The site on the Activator of Hsp90 ATPase homologue 1/2-like C-terminal domain-containing protein, from the Terrabacteria group, posed a mixed chemical problem. A binder had to cover methionines, leucines and aromatic rings while accommodating the acids and polar backbone groups beside them.

Target sequence: MSVKIVENNIIFTREFKATAEQIFKAYTDQNLFEKWFHPQGATTEVYESDVQTGGNAFFAIRAPQGTSYTVTQYTEVIQPTLIDYNDYFADKDGNIDQKMAGMHNTIHIEDNDNGVAKLTSVAVLPDPKAAQQLLDMGVEEGMNSTFDNLETLLETL

Starting minibinder, 67 residues: MSKYTKEEKIMKLGEILKDESDELAEAVKAVEKADPKDKKKKLAELAELLEKFFNNEVFRAALFQDN

Computed backbone of the complex, before any changes:
Amino acid sequence: MSVKIVENNIIFTREFKATAEQIFKAYTDQNLFEKWFHPQGATTEVYESDVQTGGNAFFAIRAPQGTSYTVTQYTEVIQPTLIDYNDYFADKDGNIDQKMAGMHNTIHIEDNDNGVAKLTSVAVLPDPKAAQQLLDMGVEEGMNSTFDNLETLLETL
Amino acid sequence: MSKYTKEEKIMKLGEILKDESDELAEAVKAVEKADPKDKKKKLAELAELLEKFFNNEVFRAALFQDN
């Protein structure tokens, strides 16, 4: 996996032995999403999933340290290449915390000629210093842990 | 592997995110002002608040990556 910083964006790029359609399905099918979209030691439970432009999803990440609730608002979804969205902090009932700004993310998925697809994850951060501080904390290893779950899932499809 | 201790990561993440939440900003101040005997307790309270940011994949990745 590669990681780079462009202004206040942190950008992760990783290849998978899969098609873009399979990766897209892993992001958009709630049964698949629950299986991989969490760090080691956590679980994911999806309550609502409507992954399309203007749609929303509502899910929890459960860990021994605590549970977080997310409402995702999809701003643009183009199958199988683009998932553009804002994540908001929510309570257990799906009410968005209006005092907290959403975090913008973009997922790009491209097929390559040799049965490999490239996933590019772009996260918008408050400023460029935040991106570098996250790298210094080992965020690349943490993202690879989650993407390793995706790789394992894709092997079963 | 990160060379930062878990406690150092908690403080750095608190500093990054303090402008996103008044509650986080107060928790960061509480750690900075704490007597040495209370600092570990105040860091634990800050860490508990940071778990709300598990909703973001990138901050979640940073929080779970220790050692």

All structures and outcomes here were computed, so they are plausible predictions that no measurement has checked. Each candidate added mutations to the best design so far and was compared with it.

The first candidate carried I16V and E51V. Binder Ile16 lay against target Ala130 and Gln133, while Glu51 grazed target Gln65 and Ser68. The predicted effect was neutral. Val16 kept the same partners and Val51 met target Gln65 and Gly66, but neither mutation was retained.

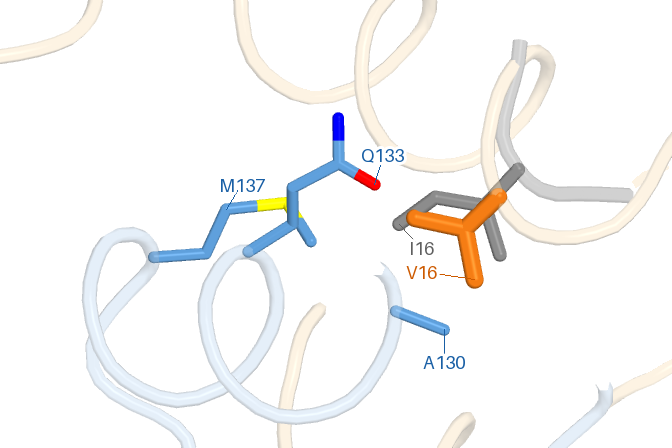
I16V is shown with the old side chain gray, the new one orange, and target Ala130, Gln133 and Met137 blue. Here and below, any dashes link polar atoms that lie close in one sampled model; a bond that most other predictions lack is treated as absent in the text.

E20Q removed the charge from a binder glutamate that skimmed target Lys99, Met100, Ala101 and Pro126. Its predicted effect was also neutral. Gln20 remained peripheral, perhaps too loosely engaged to matter.

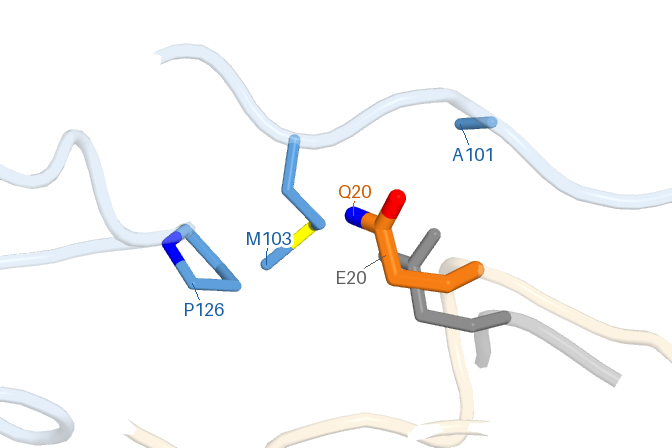
E20Q appears beside target Ala101, Met103 and Pro126.

Next came K9T, E57A and A61S. Binder Lys9 hydrogen-bonded to the backbone of target Met137, Glu57 touched target Phe37 and Met143, and Ala61 met target Gly142 and Met143. The predicted effect was negative. The complex could not be modelled reliably, leaving the cause unknown.

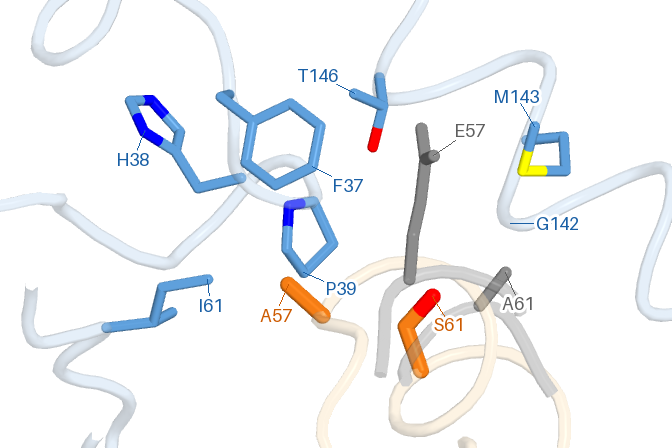
E57A and A61S appear with target Phe37, Gly142 and Met143.

K12I replaced a lysine in the binder's first helix that rested on target Met137. The predicted effect was strongly positive, making this the best design so far. Ile12 touched both target Gln133 and Met137, and an uncharged, branched side chain probably suited that surface better. Binder Ile16 also reached target Leu134, and binder Glu20 bonded to the backbone of target Gly102.

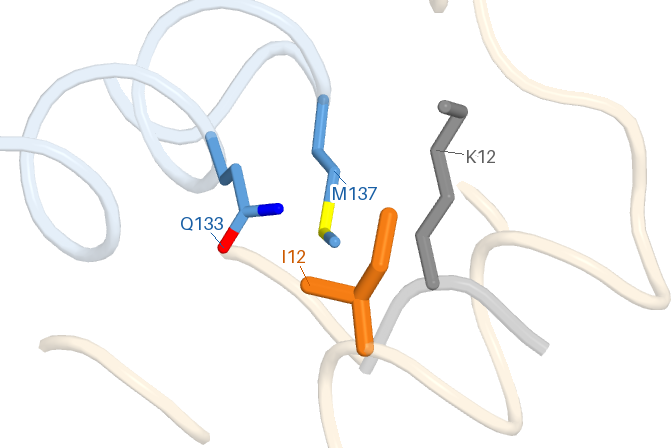
K12I is drawn with target Gln133 and Met137.

On that background, E20Q altered the glutamate bonded to target Gly102, and F53Y altered a ring lying against target Phe89. Together they had a neutral predicted effect. Gln20 touched target Gly102 and Met103 without the hydrogen bond, and Tyr53 found no new partner.

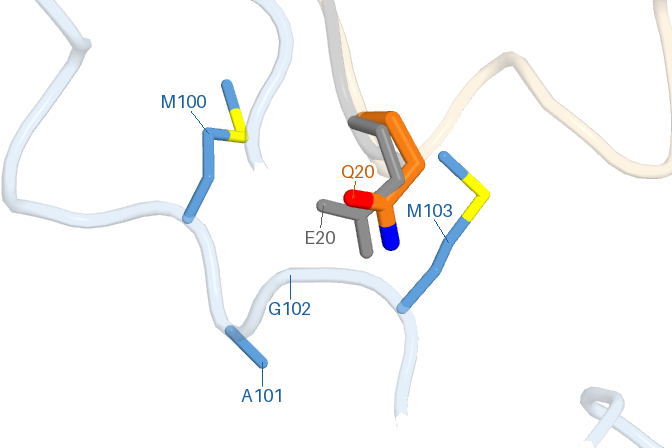
E20Q is shown near target Gly102 and Met103.

F53Y returned with E57Q and F64L. Binder Phe53 touched target Phe89, Glu57 touched target Phe37 and Met143, and Phe64 covered target Pro39, Ala42 and Ala63. The predicted effect was strongly negative. Tyr53 moved to target Met100, Gln57 kept its partners, and Leu64 met target Pro39 and Gln65. Contacts gained alongside K12I disappeared, suggesting a shift of the binder that no single mutation clearly explained.

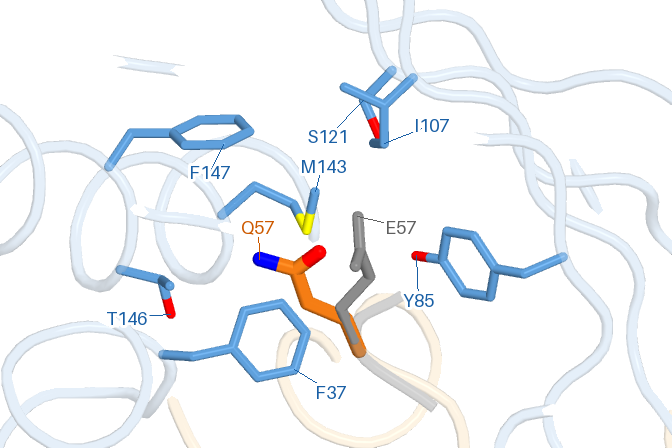
E57Q appears with target Phe37 and Met143.

Another candidate paired E51I, at a glutamate touching target Gln65, with F64L, at the ring over target Pro39. Here the predicted effect was neutral. Ile51 added target Gly66, and Leu64 touched target Pro39, Ala63 and Gln65. Leucine alone therefore seemed unlikely to explain the preceding loss.

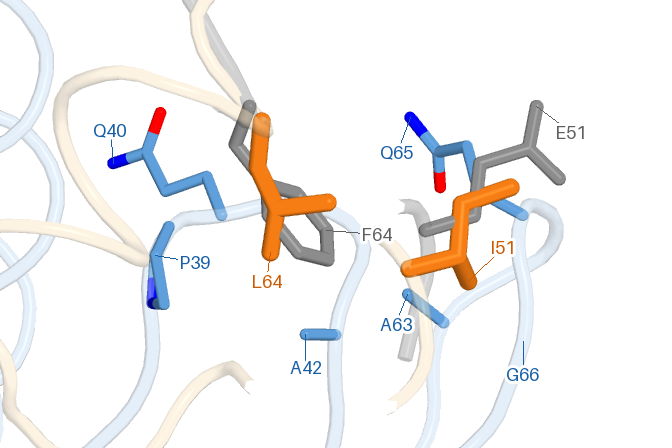
F64L and E51I appear with target Pro39, Ala63, Gln65 and Gly66.

V58Y, A61N and Q65H changed the binder's fourth helix and tail. Val58 had touched target Ala123, Ala61 target Gly142 and Met143, and binder Gln65 target Glu141 and Gly142. A strongly negative effect was predicted. Tyr58 and Asn61 gained hydrogen bonds to target Ser121 and Thr146, respectively, and His65 kept its partners. The first helix lost some packing, however, so the added bulk may have displaced the binder.

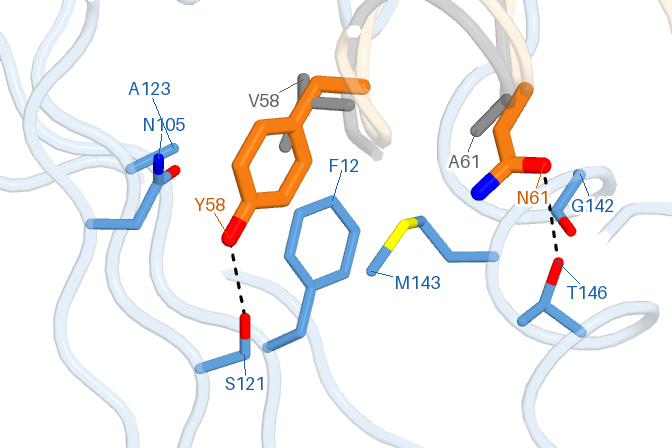
V58Y and A61N are drawn with target Phe12, Ser121, Met143 and Thr146.

E57Y and F59L replaced the glutamate beside target Phe37 and Met143 and the ring spanning target Met103, Leu125 and Leu134. Their predicted effect was negative. Tyr57 only brushed target Asn105, and Leu59 retained just target Leu134. Lost hydrophobic packing at either position could have been responsible.

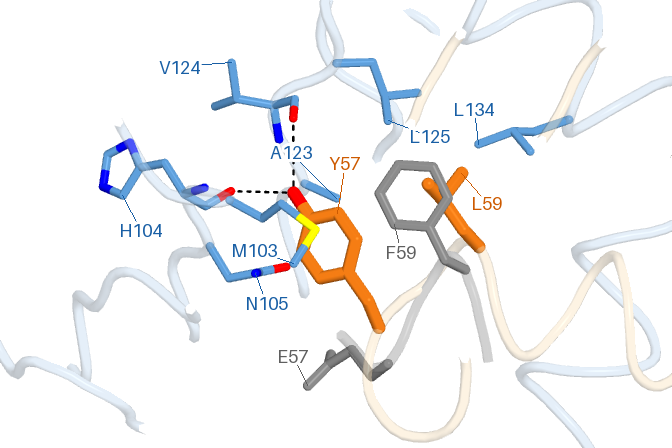
E57Y and F59L appear with target Met103, Asn105, Leu125 and Leu134.

D19A, F54Y and E57R followed. Binder Asp19 grazed target Met100, Phe54 lay along target Ile61 and Gly66 to Ser68, and Glu57 touched target Phe37 and Met143. This predicted effect was negative too. Ala19 stayed marginal, Tyr54 moved to target Ala63 and Gln65, and Arg57 left target Met143 and bonded to target Tyr85. Lost hydrogen bonds to target Ser68 and Asp136 may have contributed.

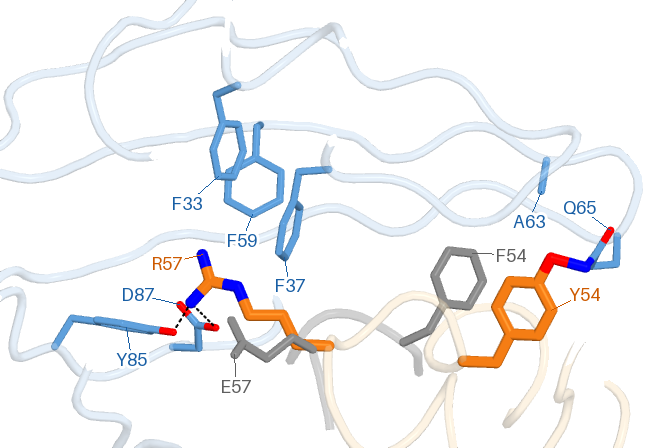
E57R and F54Y appear with target Phe37, Ala63, Gln65 and Tyr85.

The next candidate combined E51I, N56S and V58P. Binder Glu51 touched target Gln65, Asn56 bonded to target Asp87 and Asn105, and Val58 met target Ala123. The predicted effect came out neutral. Ile51 added target Gly66, Ser56 kept the bond to target Asn105, and Pro58 still met target Ala123, apparently preserving enough of the fit.

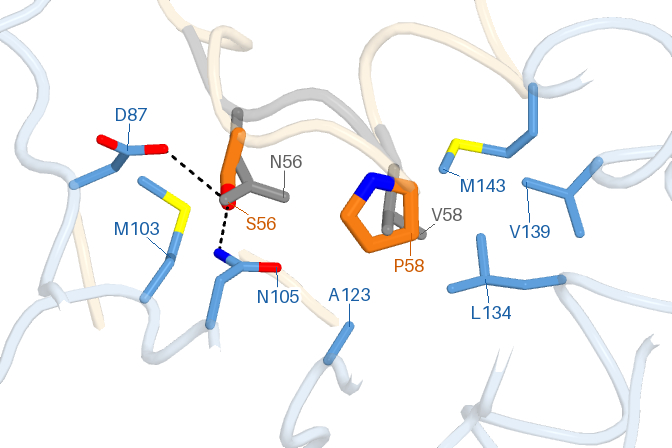
V58P and N56S are shown with target Asp87, Asn105 and Ala123.

S2F and F54Q replaced the serine on target Met137 and the ring along target Ile61 and Gly66 to Ser68. The net predicted effect was negligible. Phe2 had no stable partner and Gln54 only skimmed the surface. New packing of binder Glu20, Ser21 and Leu24 against target Phe89 may have compensated.

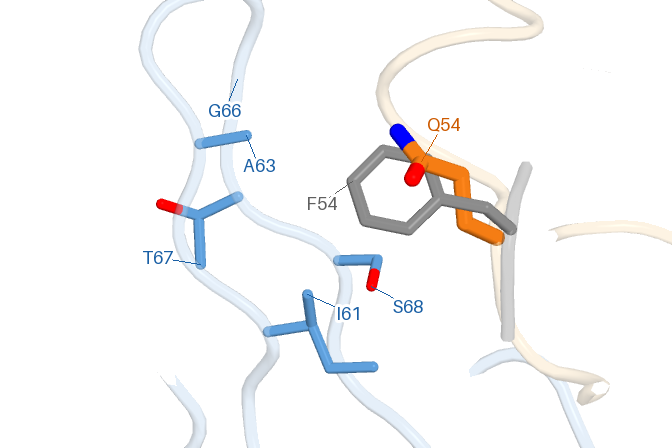
F54Q appears beside target Ile61, Gly66, Thr67 and Ser68.

I12T, E20Q and E57Q came together. Binder Ile12 covered target Gln133 and Met137, Glu20 bonded to target Gly102, and Glu57 met target Phe37 and Met143. A neutral effect was predicted. The replacements all kept those partners, and threonine, branched like isoleucine, plausibly filled a similar space.

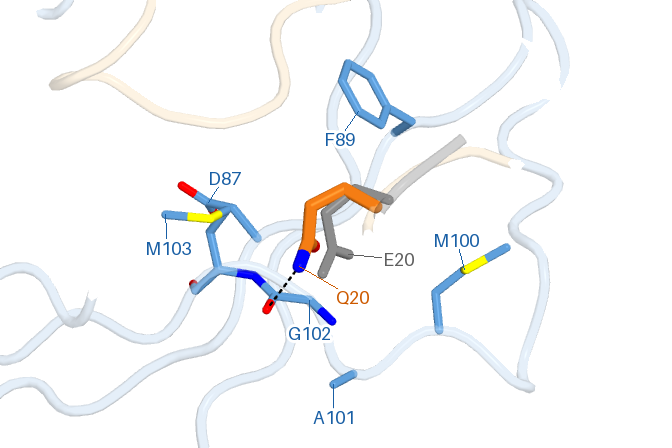
E20Q is drawn with target Phe89, Gly102 and Met103.

E20Q was then combined with N56Y and F64W. Binder Glu20 bonded to target Gly102, Asn56 bonded to target Asp87 and Asn105, and Phe64 covered target Pro39, Ala42 and Ala63. The predicted effect was positive, and all three joined K12I in the best design so far. Gln20 kept its bond. Tyr56 lay against target Asp87, Tyr88 and Met103 and bonded to the backbone of target Phe89. Trp64 added target Gln65 and a bond to the backbone of target Gln40. The larger rings probably helped, although neither was tested alone.

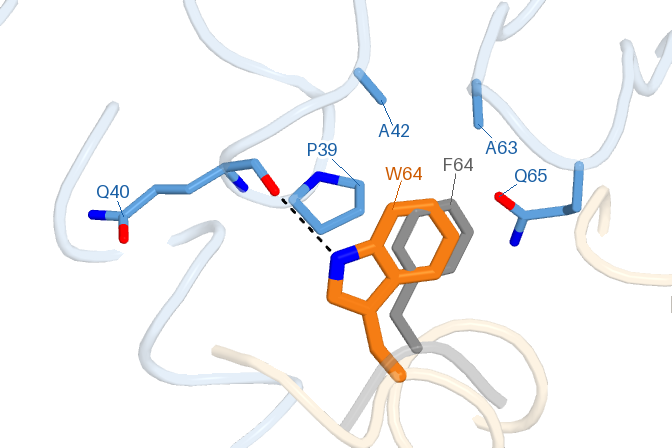
F64W appears with target Pro39, Gln40, Ala42, Ala63 and Gln65.

M1S and F54S replaced a methionine grazing target Asp136 and Glu141 and a ring covering target Ile61, Ala63 and Gly66 to Ser68. With a positive predicted effect, this became the best design so far. The backbone of Ser1 bonded to target Glu141, while Ser54 scarcely reached target Ser68. Binder Asn55 gained packing on target Thr70 and a bond to the backbone of target Tyr88. A smaller neighbour may have let it settle, though either mutation could have produced the gain.

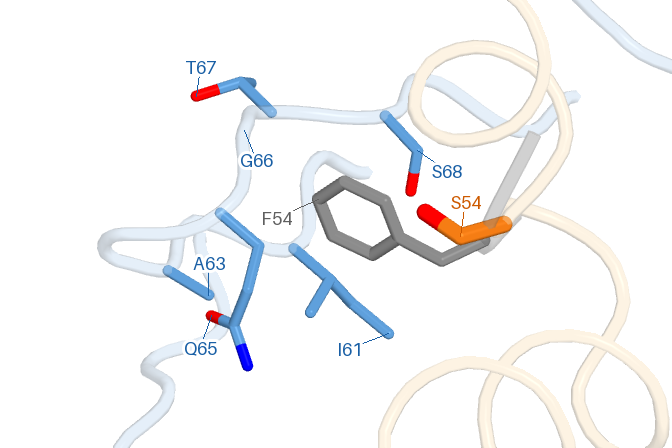
F54S is shown near target Ile61, Ala63 and Ser68.

N55S and V58P came next. Binder Asn55 engaged target Thr70, Tyr88 and Phe89, and Val58 now nestled among target Phe12, Met103, Ala123 and Leu134. The predicted effect was strongly negative. Ser55 bonded to the backbone of target Tyr69 instead of Tyr88, Pro58 made only glancing contacts, and binder Tyr56 left target Asp87, Tyr88 and Phe89. Proline, tolerated earlier alongside Ser56, may have been incompatible with this arrangement.

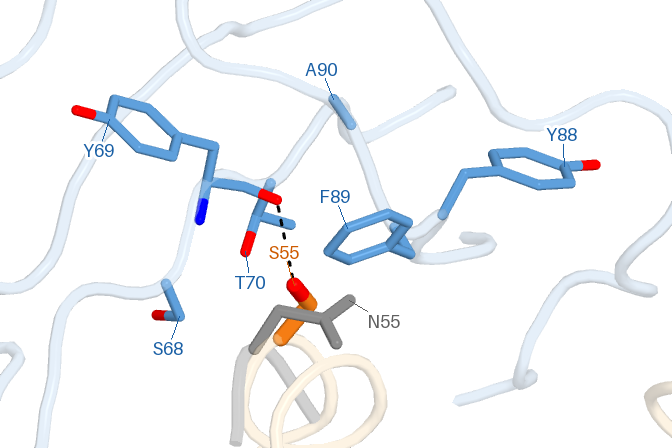
N55S appears with target Tyr69, Thr70, Tyr88 and Phe89.

N55S was also paired with E51I, changing the same asparagine and the glutamate against target Gln65. This time the predicted effect was neutral. Ser55 made the same exchange of bonds, and Ile51 added target Gly66. That pointed to V58P, alone or with N55S, as the likely source of the preceding loss.

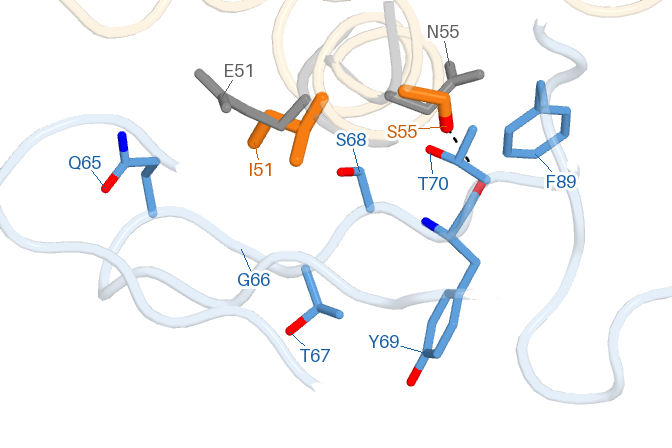
N55S and E51I are drawn with target Gln65, Gly66, Tyr69 and Thr70.

A47L and E57Q changed an alanine with no stable target partner and the glutamate against target Phe37 and Met143. Their predicted effect was negligible. Leu47 stayed unengaged and Gln57 kept the same packing, suggesting that shape mattered more than charge at binder position 57.

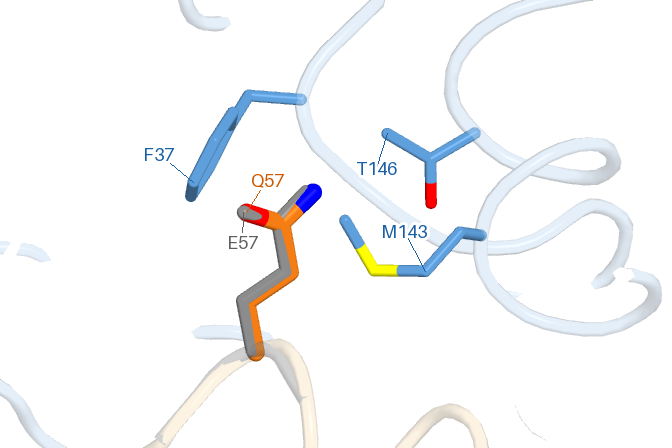
E57Q is shown with target Phe37, Met143 and Thr146.

The best design overall carried M1S, K12I, E20Q, F54S, N56Y and F64W. Relative to the start, their predicted effect was strongly positive, and the interface was modelled with confidence.

Final sequence: SSKYTKEEKIMILGEILKDQSDELAEAVKAVEKADPKDKKKKLAELAELLEKFSNYEVFRAALWQDN

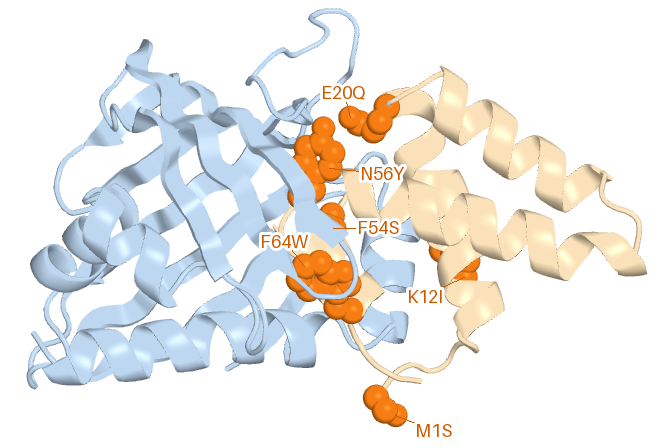
The whole final complex is shown with the target pale blue, the binder pale orange and the mutated side chains as orange spheres.

For this target, the predictions favored an uncharged, branched side chain at binder position 12, against target Gln133 and Met137. Isoleucine there was the only gain traced to a single mutation. In combinations, they favored Tyr56 beside target Asp87 to Phe89, Trp64 over target Pro39, and serines at binder positions 1 and 54. Binder Val58 and Phe59 supplied hydrophobic packing around target Met103 and Leu134, while small Ala61 fitted against target Gly142. Asparagine or serine served at binder position 55, and glutamate or glutamine at 57.

The changes to avoid in the binder were all inferred from combined mutations: alanine, tyrosine or arginine at 57, added bulk at 58 and 61, leucine at 59, and proline at 58 alongside Tyr56. F53Y, E57Q and F64L were each tolerated elsewhere but disfavored together. Extra hydrogen bonds were not enough, as the predictions generally favored keeping the surrounding hydrophobic packing in place.